How does a small helical protein hold on to a surface made of strand faces and loops? This site on human titin mixes greasy side chains, which favor being covered, with charged and polar groups, which need partners if they give up water. A binder has to accommodate both.

The titin sequence: GSSERPSPPVNLTSSDQTQSSVQLKWEPPLKDGGSPILGYIIERCEEGKDNWIHCNMKLVPELTYKVTGLEKGNKYLYRVSAENKAGVSDPSEILGPLTADDAFVE

The starting 85-residue minibinder: SREAHAAFAREAYEFTLRQPPNLRSKKDYATTFLVIYEQALKEFGLKELSEKDYAAFADEWYQLMQAGDEAGVLALLLRVIEAIQ

A model of the two together, with the target as the first chain:
Amino acid sequence: GSSERPSPPVNLTSSDQTQSSVQLKWEPPLKDGGSPILGYIIERCEEGKDNWIHCNMKLVPELTYKVTGLEKGNKYLYRVSAENKAGVSDPSEILGPLTADDAFVE
Amino acid sequence: SREAHAAFAREAYEFTLRQPPNLRSKKDYATTFLVIYEQALKEFGLKELSEKDYAAFADEWYQLMQAGDEAGVLALLLRVIEAIQ
Repeated sequence: GSSERPSPPVNLTSSDQTQSSVQLKWEPPLKDGGSPILGYIIERCEEGKDNWIHCNMKLVPELTYKVTGLEKGNKYLYRVSAENKAGVSDPSEILGPLTADDAFVE
Repeated sequence: SREAHAAFAREAYEFTLRQPPNLRSKKDYATTFLVIYEQALKEFGLKELSEKDYAAFADEWYQLMQAGDEAGVLALLLRVIEAIQ
């Protein structure tokens, strides 16, 4: 039979937030659409804009990605899509807003 | 290799073009160039550009993209790769 686009990746979360970066982690789609997942596309959007920018030039085959180049103090939304030979999934649920800021220790 | 550098440059150019509804401002182009630059560092880089050199490349890239100068963009990206090796 023919293949379909994957379902969206799930359980998108973050760790290691800094002023300029954040580590993202997710899980594979529940349905691969009948073809192997080739990789993932990570997008970010500044809070208050509706302009989603791709964070990776090449598909990310892993289930984690470090987003860099964030502007200190800005708030960002993130989403991840999966791609197989049939196409790109709808994006995951949106993670954020997350502030580009270091954790402060007392 | 030269073939890998040329392929990277073309892929980066096409990557930029396929984001049209998301590339609305000079800031959005700058974000996209940073993505390209970090990928080039990952694949080919031995050293980072200085802030001055990076800014000059980023500005030239933006101008060439605005002009629709495909050949200029590809040549510039090859120069970036050379500069980080």

All structures and effects here are computed, with each outcome decided by a prediction and none by an assay. Every design is compared with the parent sequence, the best so far. Titin's residues are always identified as such; all others are the binder's.

## Positions 11 and 22

What happens when E11S+N22T shortens two polar side chains? The design ranks far worse. E11 lies against titin's M57 and forms a salt bridge with titin's K58, whereas serine only grazes the methionine. N22 hydrogen-bonds to titin's N51 and W52, whereas threonine keeps no lasting contact. Either loss could contribute.

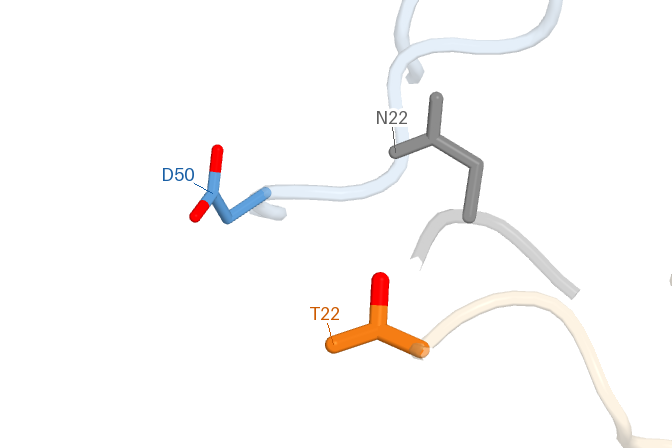
N22T near titin's D50, with the old side chain gray, the new one orange and titin's residues blue. Each close-up shows one of several predicted models, with close polar atoms joined by dashes; the text goes by what most predictions agree on, which may be fewer bonds.

## Positions 15, 21 and 27

How does F15P+P21K+K27A fare? It ranks far worse, with no reliable placement on titin. F15, in helix 1, covers titin's H54, N56 and M57, and proline both removes the ring and tends to disrupt helices. Alanine cannot make K27's salt bridges to titin's E46 and E71. P21 has no regular contact to lose.

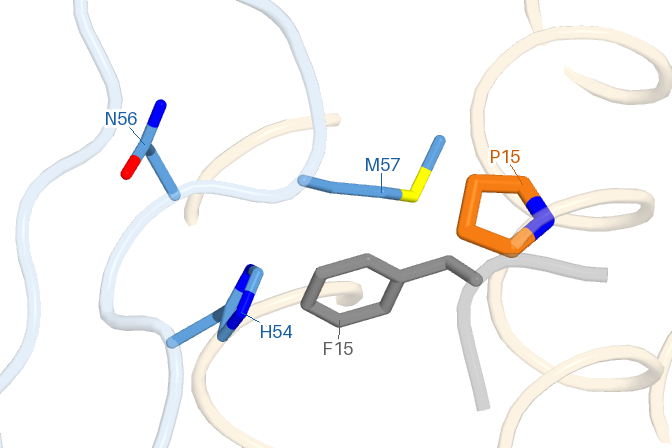
F15P laid onto the parent's pose, beside titin's H54, N56 and M57.

## Positions 15 and 34

What about F15I+L34A, where both residues stay hydrophobic? Binding is predicted to weaken sharply, and the complex is uncertain. L34 only brushes titin's G69, so suspicion falls on F15: branched isoleucine may not substitute for a broad, flat ring.

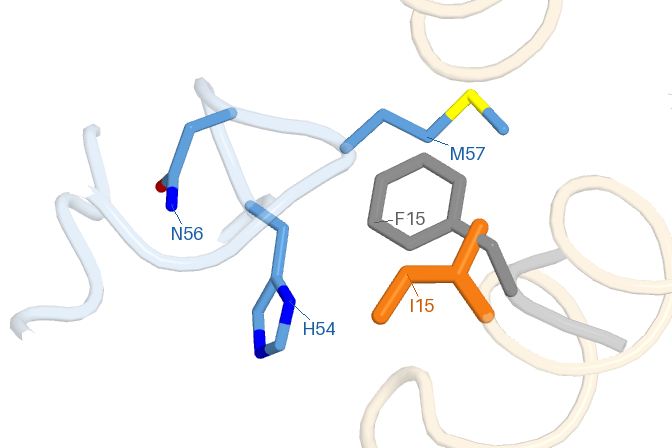
F15I beside titin's H54, N56 and M57.

## Positions 32 and 43

Does T32Y+E43D make a difference in helix 2? The ranking is essentially unchanged. Tyrosine skims titin's I53 much as threonine does, and aspartate, though shorter, keeps the salt bridge to titin's K58. E11's salt bridge and N22's hydrogen bonds to titin's N51 and W52 disappear, so those bonds seem dispensable here. The parent sequence stays.

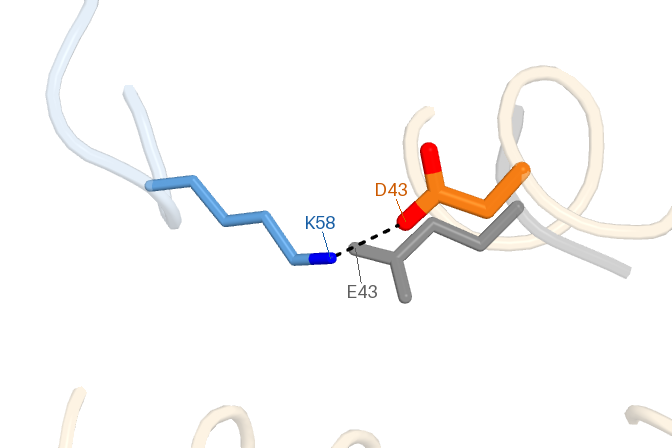
E43D beside titin's K58.

## Positions 35, 63 and 70

Where does V35P+Q63R+E70R land? It ranks worse. V35 rests against titin's C55, N56 and M57, while proline makes only glancing contact and may distort helix 2. Positions 63 and 70 do not engage titin before or after, though their new charges could matter indirectly.

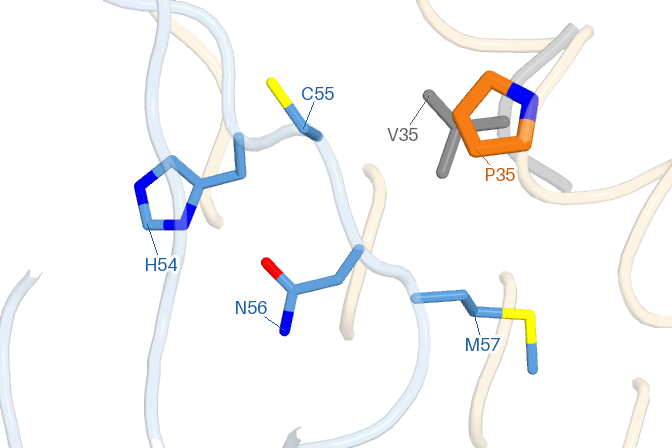
V35P beside titin's H54, C55, N56 and M57.

## Positions 21 and 36

What follows from P21Y+I36E? Binding is predicted to be severely impaired, and no dependable pose emerges. P21 has no stable partner on titin, but I36 sits at the edge of titin's M57. A carboxylate may be costly in those greasy surroundings.

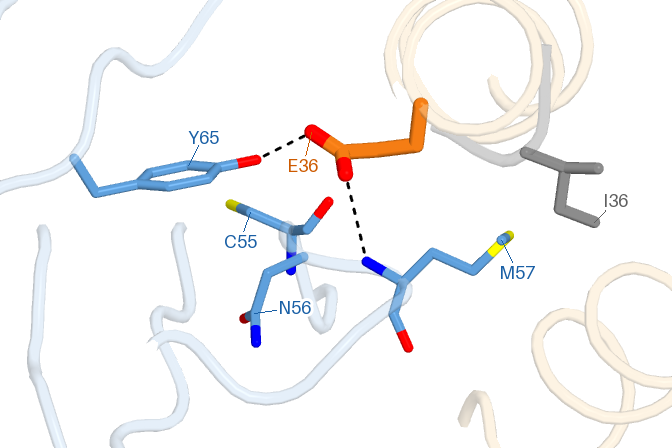
I36E with titin's C55, N56, M57 and Y65.

## Positions 11 and 15

Can E11F+F15M supply a ring from one helical turn earlier? The design ranks far worse, and its docking is uncertain. Phenylalanine at 11 cannot pair with the charge of titin's K58, and flexible methionine at 15 may cover titin's H54 and M57 less well than the ring.

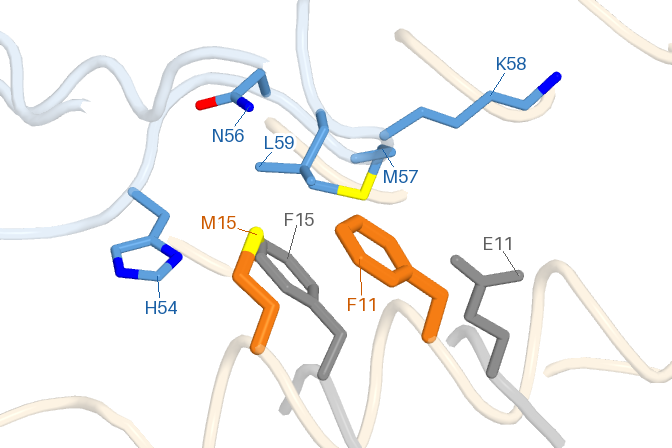
E11F and F15M with titin's H54, N56, M57, K58 and L59.

## Positions 24, 35 and 58

What does R24K+V35A+A58S do? It is predicted to strengthen binding and becomes the parent sequence. Lysine gives up R24's salt bridge to titin's D50, alanine only grazes titin's C55, and position 58 stays out of contact. Meanwhile L23 meets titin's N51, T31 meets titin's I53, and N22 switches its hydrogen bonding to the backbone of titin's D50. Small, helix-friendly alanine may let helix 2 settle differently, but no mutation can be credited alone.

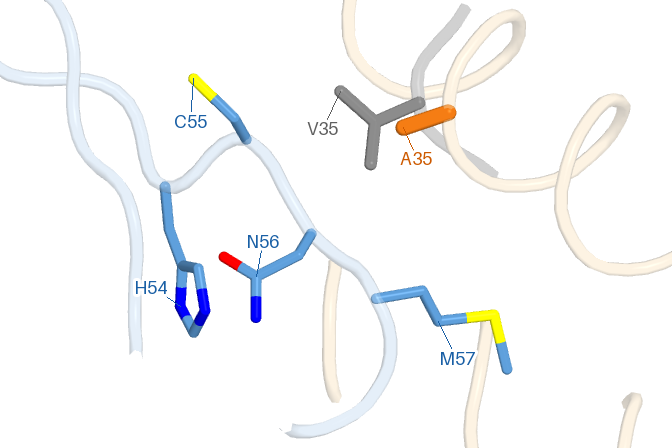
V35A beside titin's H54, C55, N56 and M57.

## Positions 38 and 39

How is E38R+Q39N received? It ranks far worse. Arginine loses the hydrogen bond from E38 to titin's T68. Q39 spans titin's M57 and K58, while the shorter asparagine reaches only the methionine. An acceptor at 38 and length at 39 may both matter.

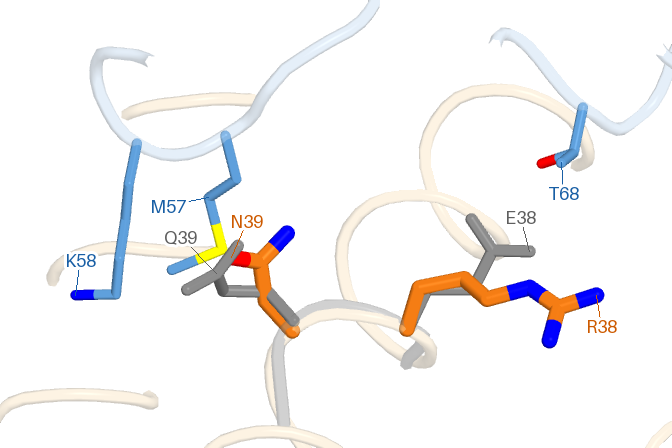
E38R and Q39N with titin's M57, K58 and T68.

## Positions 19, 31 and 51

What comes of Q19M+T31V+E51K? The design ranks better, and all three mutations are carried forward. Valine swaps threonine's hydroxyl for a methyl and touches titin's R44 as well as its I53, plausibly a better match for those carbon-rich side chains. A35 also reaches titin's N56. Methionine, however, forfeits Q19's hydrogen bond to the backbone of titin's H54, and position 51 makes no contact, so the contacts explain the gain only partly.

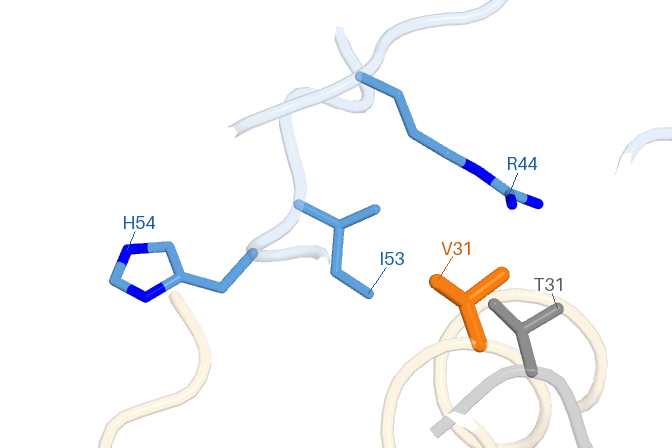
T31V with titin's R44, I53 and H54.

## Positions 15 and 22

How does this parent sequence respond to F15M+N22P? Predicted binding weakens greatly, with no trustworthy pose. The ring over titin's H54, N56 and M57 is gone again, and proline lacks the amide side chain for N22's hydrogen bond to titin's D50.

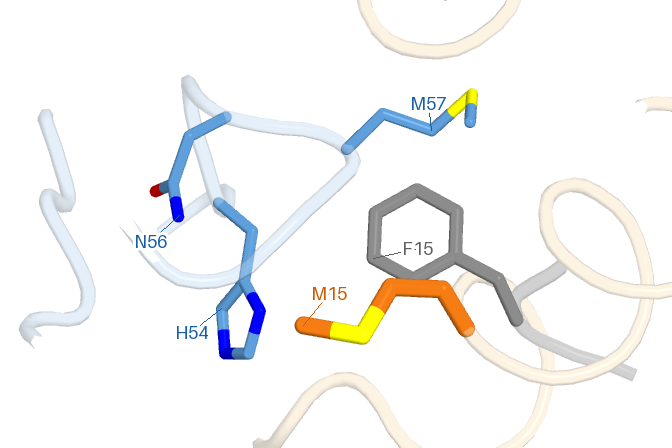
F15M beside titin's H54, N56 and M57.

## Positions 11, 34 and 38

What is the effect of E11S+L34K+E38S? The design ranks far worse and cannot be placed reliably. The serines replace glutamates that reach titin's K58 and T68, and are probably too short to stand in. Lysine also adds a charge where L34 skirts titin's T68 and G69.

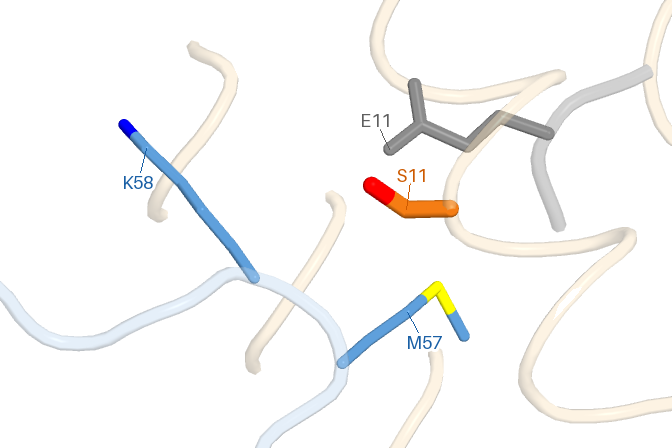
E11S beside titin's M57 and K58.

## Positions 19, 35 and 43

Where does M19T+A35T+E43P take the binder? It ranks far worse. T19 gains hydrogen bonding to titin's H54, and T35 contacts titin's M57 in place of its N56, but proline abolishes the salt bridge to titin's K58. The binder moves, pulling F8 and A12 off titin's M57. New polar bonds apparently do not make up for those losses.

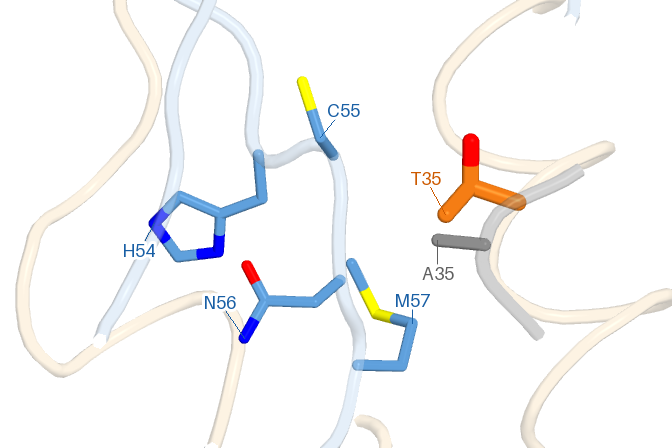
A35T beside titin's H54, C55, N56 and M57.

## Positions 23, 36 and 38

Are the substitutions in L23F+I36V+E38T as mild as they look? They are predicted to impair binding severely, leaving the complex unresolved. Phenylalanine may crowd the spot where loop residue L23 meets titin's N51 and I53. Valine shortens the reach toward titin's M57, and threonine may fall short of titin's T68.

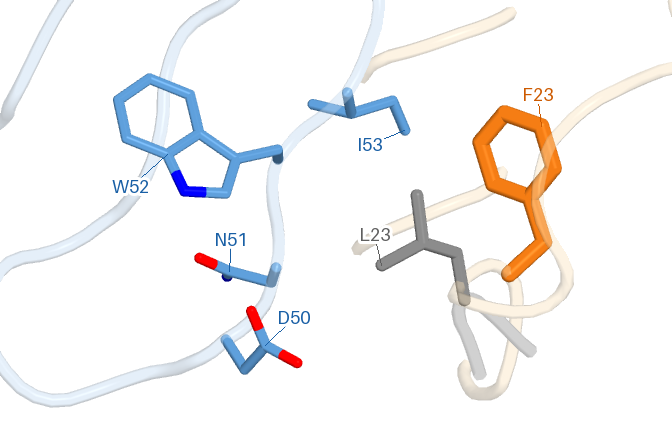
L23F laid onto the parent's pose, near titin's D50, N51, W52 and I53.

## Positions 11, 39 and 43

What happens when E11M+Q39L+E43D alters the residues around titin's M57 and K58? The design ranks far worse, without a credible pose. Methionine cannot form E11's salt bridge, and leucine removes Q39's polar tip. E43D was tolerated in an earlier design, which points toward the other mutations or the combination.

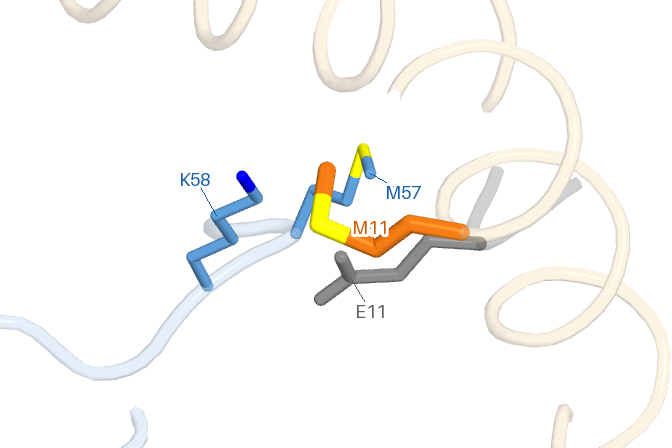
E11M laid onto the parent's pose, beside titin's M57 and K58.

## Positions 20 and 61

Can P20I+W61F matter when neither position holds on to titin? It is predicted to improve binding, and it becomes the parent sequence. Neither new side chain contacts titin either, but M19 now rests on titin's H54, and N22 and K24 engage titin's N51. Removing a proline from helix 1 may reposition these neighbors, though a change in helix 3 from W61F could also contribute.

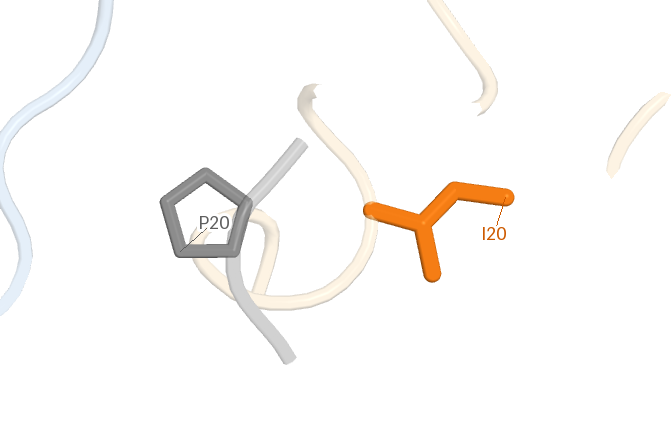
P20I with the old binder laid onto the new pose, and no titin residue close enough to be drawn.

## Positions 28 and 43

What does D28E+E43R bring? It ranks far worse. The longer glutamate still touches titin's I53 but loses D28's hydrogen bond to titin's N51. Arginine ends the salt bridge with titin's K58, and the like charges may repel.

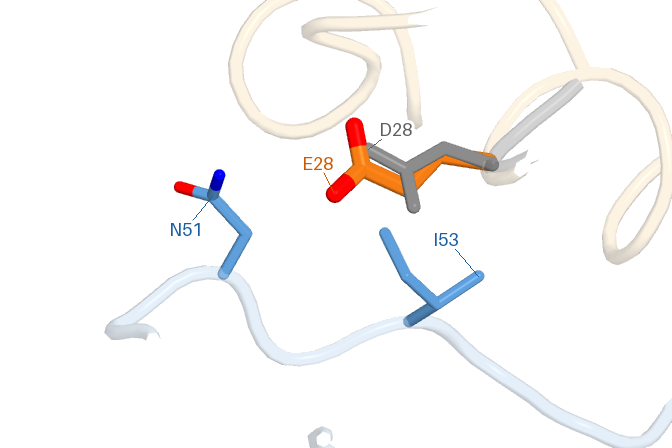
D28E beside titin's N51 and I53.

## What this site asks of a binder

The best design combines Q19M+P20I+R24K+T31V+V35A+E51K+A58S+W61F. It ranks far better than the start and has a confidently predicted interface.

Its sequence: SREAHAAFAREAYEFTLRMIPNLKSKKDYAVTFLAIYEQALKEFGLKELSKKDYAAFSDEFYQLMQAGDEAGVLALLLRVIEAIQ

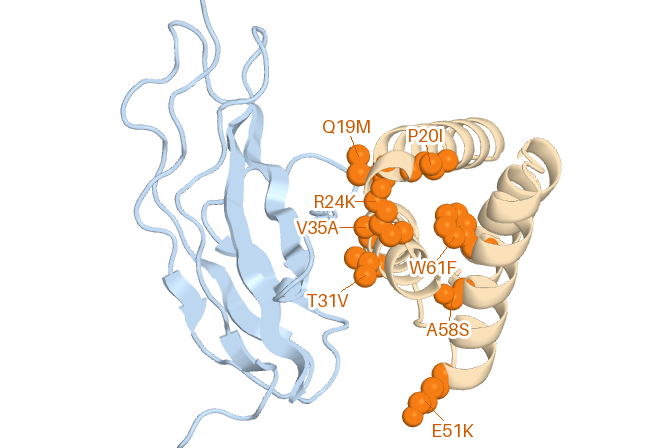
The final complex, with titin pale blue, the binder pale orange and side chains that differ from the start as orange spheres.

The predictions favor a largely hydrophobic cradle for titin's M57, built from F8, A12, F15, I36 and the stem of Q39. Every design that replaces F15 ranks far worse, although always with other mutations present. Beside this cradle, the predictions favor small alanine at 35, with nonpolar M19 against titin's H54 and L23 and V31 against titin's I53.

Around that center, they favor polar groups of suitable charge and length: acids at 11 and 43 for titin's K58, glutamate at 38 for titin's T68, and N22 and D28 for titin's N51. K27 supplies a positive charge for titin's E46 and E71.

They disfavor designs that put proline at helical contact positions, add charge at 36, shorten 38 or 39, or remove the acids facing titin's K58. Since every mutation comes with others, these remain inferences about individual positions.